A short, acidic helix running into a loop poses a mixed chemical problem: a binder has to accommodate carboxylates, small hydroxyl groups, leucines and exposed backbone within one small patch. This site belongs to a putative pterin-4-alpha-carbinolamine dehydratase from Alphaproteobacteria, and the binder was a 113-residue nanobody. All structures and outcomes described here are computed predictions, and none has been checked by experiment.

Target sequence: MYKKLNLEELLTTLSGWQEVDGREAIYKKITFKDFDEAFKAMIKIAEKAQQMNHHPEWFNVYNKLEITLTTHDAGGVTSYDQELASFIDAVCN

Starting nanobody: QVQLQESGGGLVQAGGSLRLSCAASGNIDSIHHTGWYRQAPGKEREFVAAIFRSGRTRYADSVKGRFTISRDNAKNTVYLQMNSLKPEDTAVYYCASNGGEYWGQGTQVTVSS

Predicted starting complex, target first:
């Protein structure tokens, strides 16, 4: 069961994530060395997302990956978004 | 691509005030929020305050009512006004952009009893 979070407080605990204008969501753009590295990261993130039953909004072109996290049912950000954001940082750093 | 430079630290008596500055240069457009963090010897770094592009602010419970974060967009500078200082506020204070994507070098604040 997720816990609803304050957007600004969440952002102060994460590195490189930003708010999304007009939305209760967090966003990060990651640039990889090449497509192979971007796709390997996406595979790991997809596995985690499926395990959590909590999936990102994301977009990939070549070595660039844009990720937006929010919890639609909560109308904002939750502990699920925090957990997935932390995992993404661990995989991509 | 972002450089952060803190200034304004020093030695002050308990009950006193200091104003820290964090000047940003480089790719300023990439900064979405700026925060202050502090680390005392032997302790983990802790969040102090943050200001977001919207102008909204957040404070750690330990500093609410005593510290004020503000921004001067013309100078690309974020300030931390620290009032009613206590010995427990003694630490190295760090400015950070976007939750720690870029960090300044830190400035020492020492509050004597």
């Amino acid at each position: 069961m997720y816990k609803k979070l304050n957007l600004e407080e969440l952002l102060t605990t994460l590195s490189g994530w930003q708010e999304v204008d007009g939305r209760e969501a967090i966003y990060k753009k990651i640039t990889f060395k090449d497509f192979d590295e971007a796709f390997k990261a996406m595979i790991k993130i997809a596995e985690k997302a499926q395990q959590m039953n909590h999936h990102p909004e994301w977009f990939n072109v070549y070595n660039k990956l844009e990720i937006t996290l929010t919890t639609h049912d909560a109308g904002g950000v939750t502990s699920y978004d925090q957990e997935l954001a932390s995992f993404i940082d661990a995989v991509c750093n | 691509q972002v450089q952060l430079q803190e200034s304004g630290g020093g030695l002050v008596q308990a009950g006193g005030s200091l104003r820290l500055s964090c000047a940003a240069s480089g790719n300023i457009d990439s900064i979405h929020h700026t925060g202050w963090y502090r680390q005392a010897p032997g302790k983990e770094r802790e969040f102090v305050a943050a200001i977001f592009r919207s102008g909204r602010t957040r404070y750690a419970d330990s500093v609410k009512g005593r510290f004020t974060i503000s921004r001067d967009n013309a100078k690309n500078t974020v300030y931390l006004q620290m009032n009613s200082l206590k010995p427990e506020d003694t630490a190295v204070y760090y400015c950070a952009s976007n939750g720690g994507e870029y960090w300044g070098q830190g400035t020492q604040v020492t509050v004597s009893s």

Numbering runs sequentially along each chain and follows no antibody scheme. Mutations always refer to the binder.

In the starting model, the binder's CDR2 and framework faced the helix, where Phe52, Arg56, Arg58, Tyr37 and Phe47 met the target's Glu8, Glu9, Leu11 and Thr12. The binder's His32 in CDR1 and Asn98, Gly100 and Glu101 in CDR3 met the target's loop at Ser15, Gly16 and Gln18. This sequence served as the working design, against which each mutant was judged until one displaced it.

The first mutant combined F52A and S54V in CDR2, and it ranked far lower. Phe52 had rested against the target's Glu8, Leu11 and Thr12, while Ser54 only grazed Glu19. The mutant could not be placed reliably on the target. Shrinking a well-packed ring to a methyl group is the likelier cause, although the two mutations were not separated.

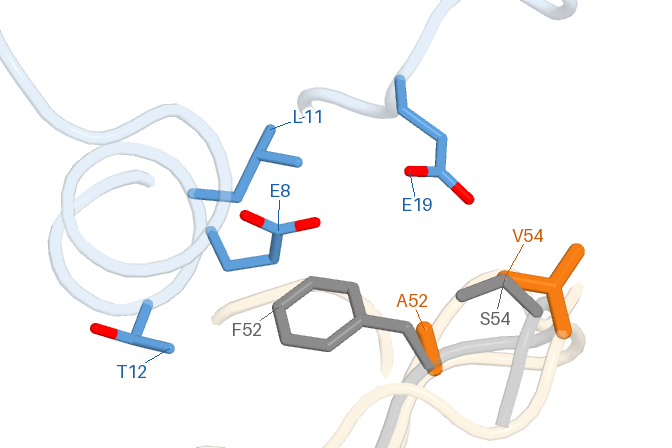
F52A and S54V overlaid on the earlier pose near Glu8, Leu11, Thr12 and Glu19, with old side chains gray, new ones orange and target residues blue. In every panel, a dashed line is a polar contact in that particular model; the description keeps to bonds found in a majority of the models.

With R56M, also in CDR2, predicted binding was weaker. Arg56 had lain against the target's Glu8 and formed a salt bridge with it. Methionine keeps a long, flexible chain but has no charge to offer a carboxylate, and no dependable pose emerged to show how it would sit.

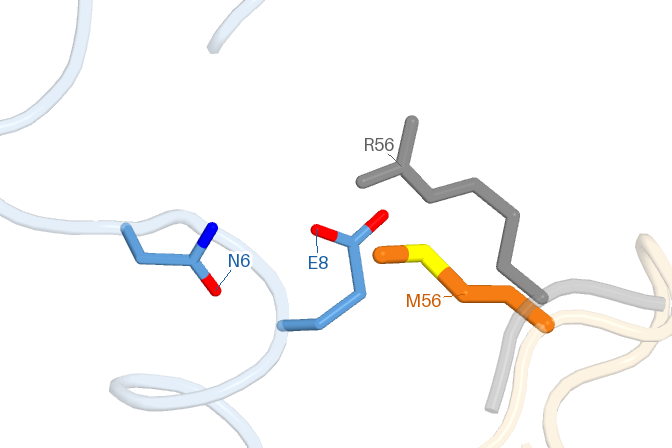
R56M beside the target's Asn6 and Glu8.

Pairing H33P in CDR1 with A50I in CDR2 made the modelled interaction much weaker. His33 had only brushed the target's Leu11 and Trp17, and Ala50 had similarly slight contact with Thr12. The mutant's binding mode was uncertain. Proline may have distorted the backbone, or isoleucine may have crowded the helix.

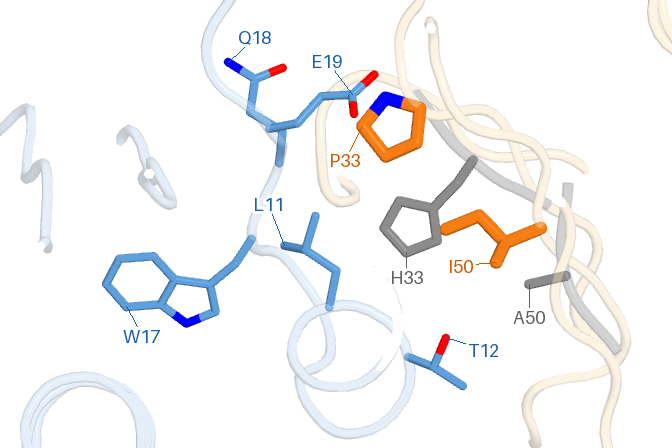
H33P and A50I with the target's Leu11, Thr12, Trp17, Gln18 and Glu19.

H32K in CDR1 together with G99E in CDR3 was expected to hurt considerably. His32 had both packed against and hydrogen-bonded to the target's Gln18, while Gly99 lay just within reach of Leu11, Leu14 and Ser15. No convincing complex was obtained. Lysine may not reproduce the ring's fit, and glutamate would bring bulk and charge close to two leucines.

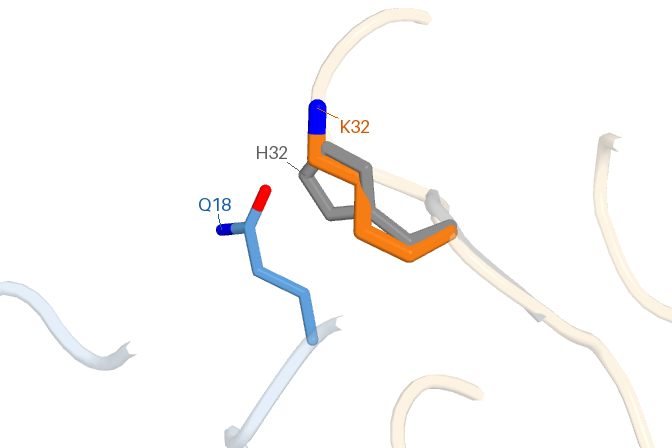
H32K superimposed on the earlier pose beside the target's Gln18.

The single CDR3 mutation N98S ranked far lower. Asn98 had made a backbone-to-backbone hydrogen bond with the target's Gly16, and the serine mutant had no trustworthy pose. Serine has the same backbone groups, so that contact does not explain the result. The asparagine side chain may help to hold CDR3 in shape.

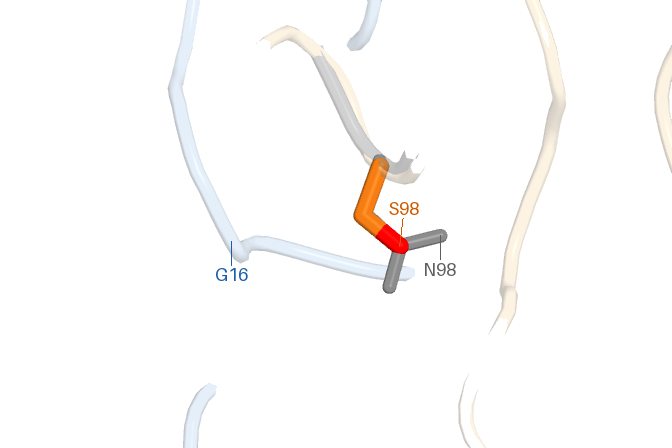
N98S set into the earlier pose next to the target's Gly16.

R56I left predicted binding essentially unchanged, and the working design was retained. Isoleucine still packed against the target's Glu8 but could not form the salt bridge that arginine had made. Positive charge was therefore apparently dispensable here. The contacts do not reveal why isoleucine was tolerated when methionine was not, though its more rigid, branched shape may matter.

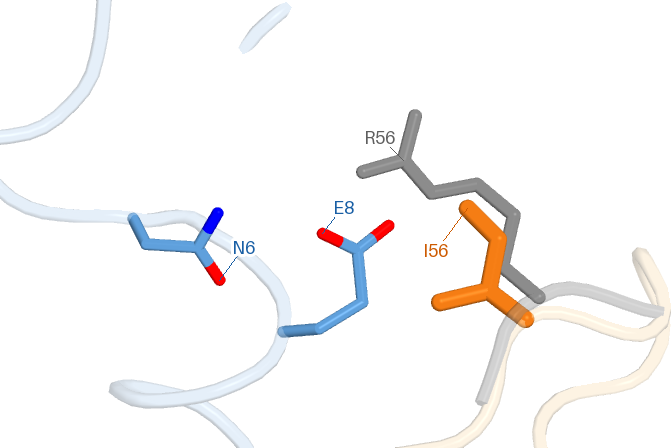
R56I beside the target's Asn6 and Glu8.

For H32T with F52H, the modelled interaction became far weaker. These mutations altered the binder's contact with the target's Gln18 and its packing over Glu8, Leu11 and Thr12 at once, and the mutant found no settled position. Threonine has less reach than histidine, and histidine is smaller and more polar than phenylalanine, so either could have been responsible.

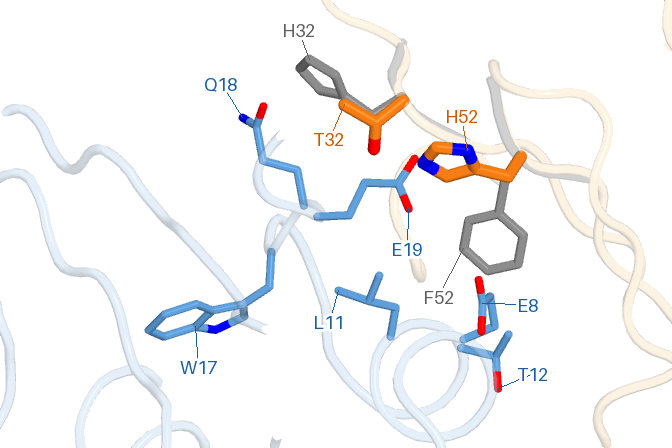
H32T and F52H overlaid on the earlier pose, with the target's Glu8, Leu11, Thr12, Trp17, Gln18 and Glu19.

A mutant carrying H33D in CDR1 and R58L in CDR2 had much weaker predicted binding. His33 had been at the margin of the target's Leu11 and Trp17, whereas Arg58 had packed against Glu8 and Glu9 and formed a salt bridge with the latter. The new pose was unreliable. Adding an acid and removing a base could be unfavorable against an acidic site, but neither mutation could be blamed alone.

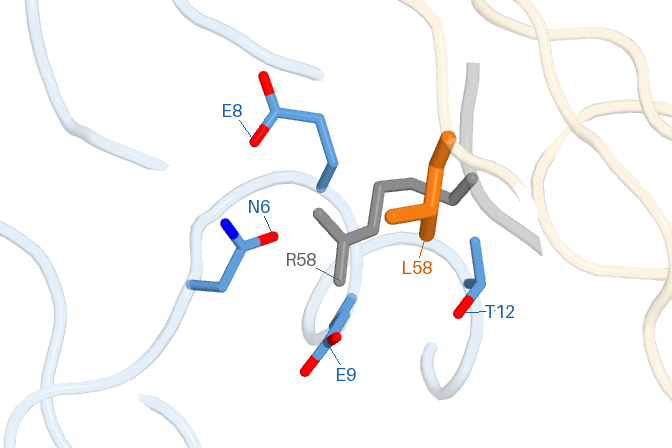
R58L near the target's Asn6, Glu8, Glu9 and Thr12.

A50H in CDR2 plus G99I in CDR3 ranked far below the working design. Both original residues had made only glancing contact, Ala50 with the target's Thr12 and Gly99 with Leu11, Leu14 and Ser15. The enlarged side chains yielded no well-defined complex. Light contact from a small residue need not mean that there is room for a larger one.

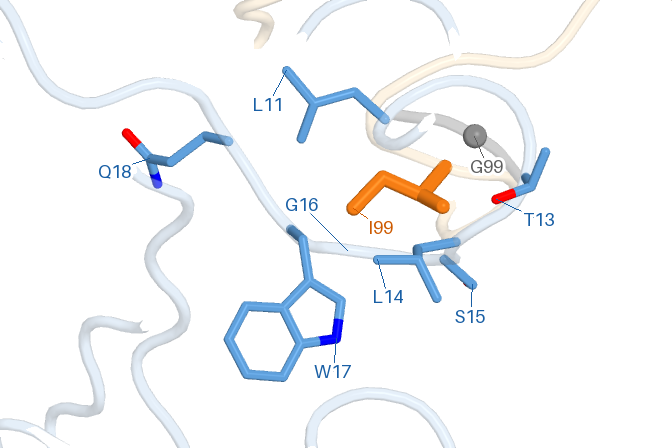
G99I superimposed on the earlier pose, with the target's Leu11 and the stretch from Thr13 to Gln18.

R58T on its own made predicted binding much stronger, and this mutant became the working design. Threonine kept the packing against the target's Glu8 while giving up arginine's packing and salt bridge with Glu9. The contacts alone do not account for the gain. An exposed salt bridge can be worth little once desolvation and lost flexibility are paid for, and threonine may better suit the binder's strand. The result also suggested that the H33D and R58L mutant had not suffered simply from losing that bridge.

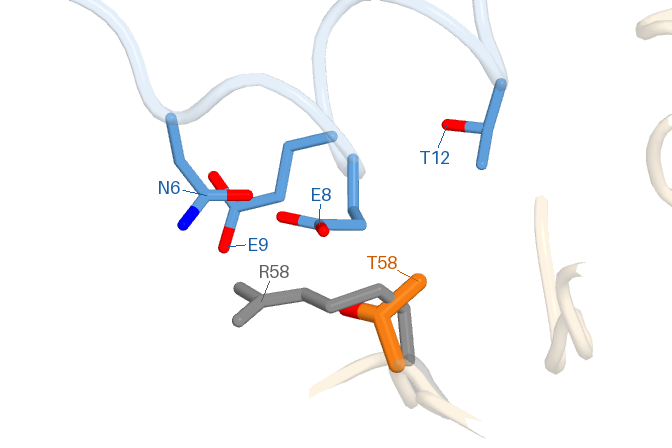
R58T near the target's Asn6, Glu8, Glu9 and Thr12.

On this new background, G99L was expected to hurt badly. Gly99 had skimmed the target's Leu11, Thr12, Leu14 and Ser15, and with leucine in its place the binder could not be positioned with any certainty. This single mutation agreed with the two double mutants that had replaced the glycine. The position probably lacks room for a bulky side chain, or needs a backbone conformation that glycine adopts most easily.

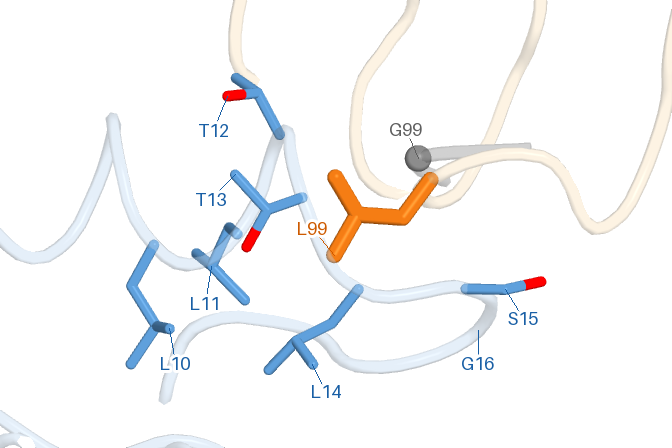
G99L set into the earlier pose beside the target's Leu10 through Gly16.

With S54K and R56K together in CDR2, the modelled interaction grew stronger, and both were carried into the working design. Lys56 preserved arginine's packing and salt bridge with the target's Glu8. Ser54 had grazed Glu19, whereas Lys54 reached far enough to make slight contact with Asp21. An extra positive charge near these acids plausibly helped, but the benefit could not be assigned to either lysine.

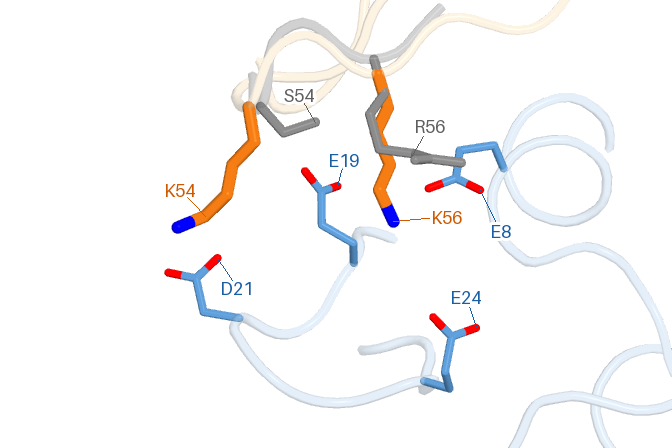
S54K and R56K with the target's Glu8, Glu19, Asp21 and Glu24.

F52L with R53K, both in CDR2, ranked much lower. Phe52 had been packing against the target's Glu8 and Leu11; leucine touched both of these and Glu19 as well. Lys53, like the arginine before it, was only marginally in contact with Glu19. No partner was lost, so the contacts leave the decline unexplained. A flat ring may fit the helix better than leucine does, though R53K could also have contributed.

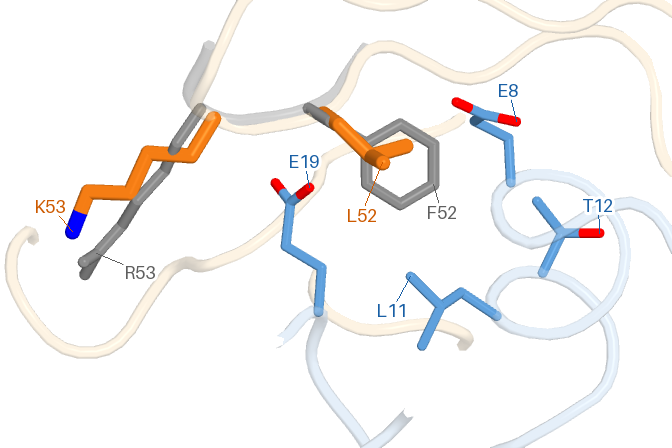
F52L and R53K with the target's Glu8, Leu11, Thr12 and Glu19.

G100L in CDR3 was expected to help, and it joined the working design. Gly100 had by then only a faint contact with the target's Ser15. Leucine packed against Thr13, Leu14 and Ser15, and its backbone formed a hydrogen bond with that of Leu14. The binder's Glu101 lost its backbone hydrogen bond to Ser15, but the added packing and new bond apparently outweighed this. Unlike position 99, this position had room for a side chain where the target's helix ends.

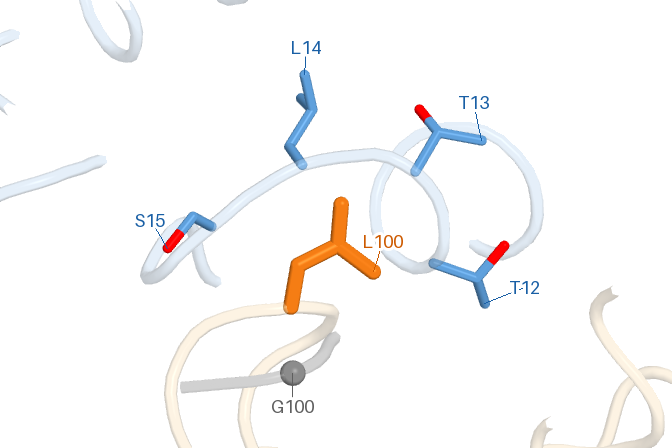
G100L against the target's Thr12, Thr13, Leu14 and Ser15.

Changing that residue again, with L100F, weakened predicted binding. Phenylalanine kept the packing against the target's Thr13, Leu14 and Ser15 and the backbone hydrogen bond to Leu14. With the same partners engaged, the cause was not evident, although a rigid ring may follow this surface less closely than leucine. Leu100 stayed.

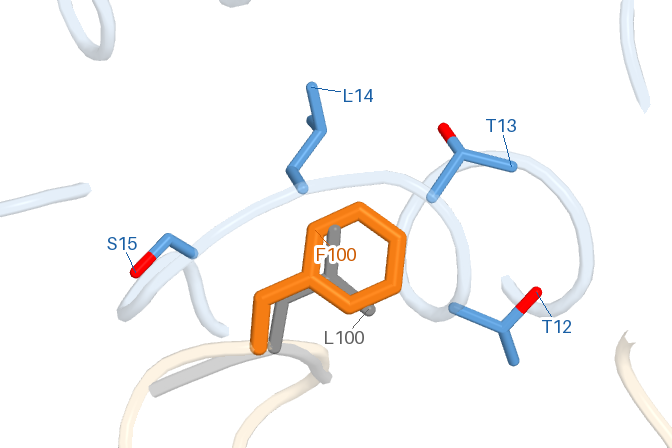
L100F against the target's Thr12, Thr13, Leu14 and Ser15.

The neighboring mutation E101N ranked lower than the working design. Glu101 had packed against the target's Gly16. Asparagine contacted both Ser15 and Gly16, and the binder's His33 gained a hydrogen bond to the backbone of Trp17. These additions did not explain the outcome; glutamate's charge or length may have mattered in some way that direct contacts did not show.

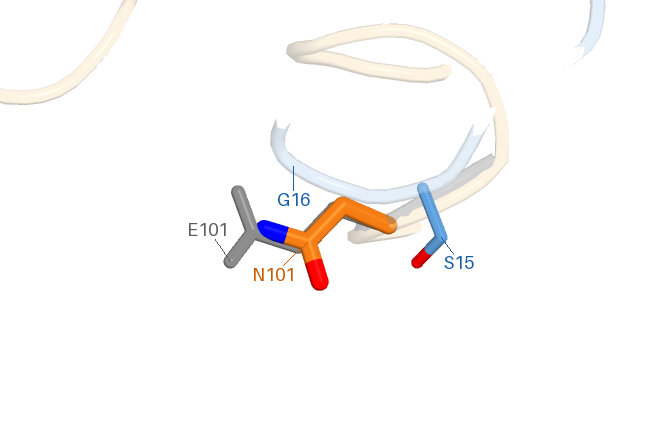
E101N next to the target's Ser15 and Gly16.

F52Y in CDR2 made the modelled interaction far weaker. Phe52 had been nestled against the target's Glu8, Leu11 and Glu19, and the tyrosine mutant gave no credible pose. Since only a hydroxyl was added, the ring's tip may have had no space or suitable partner for it. A close fit to phenylalanine would also be consistent with the double mutants containing alanine, histidine or leucine here.

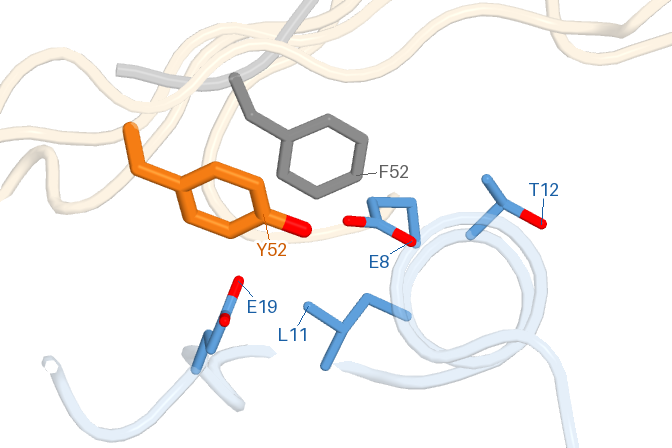
F52Y with the target's Glu8, Leu11, Thr12 and Glu19.

The best design overall carried S54K, R56K, R58T and G100L. It ranked far higher than the starting nanobody, and its interface was predicted with confidence. In this model, the binder's Lys54 formed a salt bridge with the target's Asp21, and His33 packed against Leu11.

Final nanobody: QVQLQESGGGLVQAGGSLRLSCAASGNIDSIHHTGWYRQAPGKEREFVAAIFRKGKTTYADSVKGRFTISRDNAKNTVYLQMNSLKPEDTAVYYCASNGLEYWGQGTQVTVSS

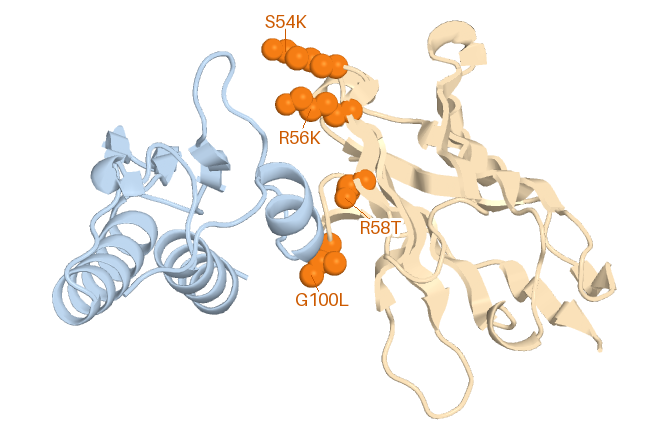
The final complex, with the target pale blue, the binder pale orange and side chains that differ from the start shown as orange spheres.

Against this target, the predictions favored phenylalanine at binder position 52, covering the target's Glu8, Leu11 and Glu19, and leucine at 100, packed against Thr13 through Ser15. They favored compact threonine over arginine at 58, and the lysine pair at 54 and 56 facing Asp21 and Glu8, although isoleucine showed that 56 need not be charged. In CDR3, Asn98 and Glu101 against the target's Gly16 were preferred to their replacements, as was glycine at 99. The binder's His32 hydrogen-bonded to Gln18, and framework Tyr37 and Phe47 held Thr12; these three contacts persisted, but none was tested in isolation.

The models argued against bulk at 99, an added hydroxyl at 52, methionine at 56 and phenylalanine at 100. Changes at 32, 33 and 50 warrant caution, since they fared poorly but were tried only in pairs. Overall, the predictions favored side chains that fit the helix and loop closely, while an additional contact or salt bridge was no guarantee of a higher rank.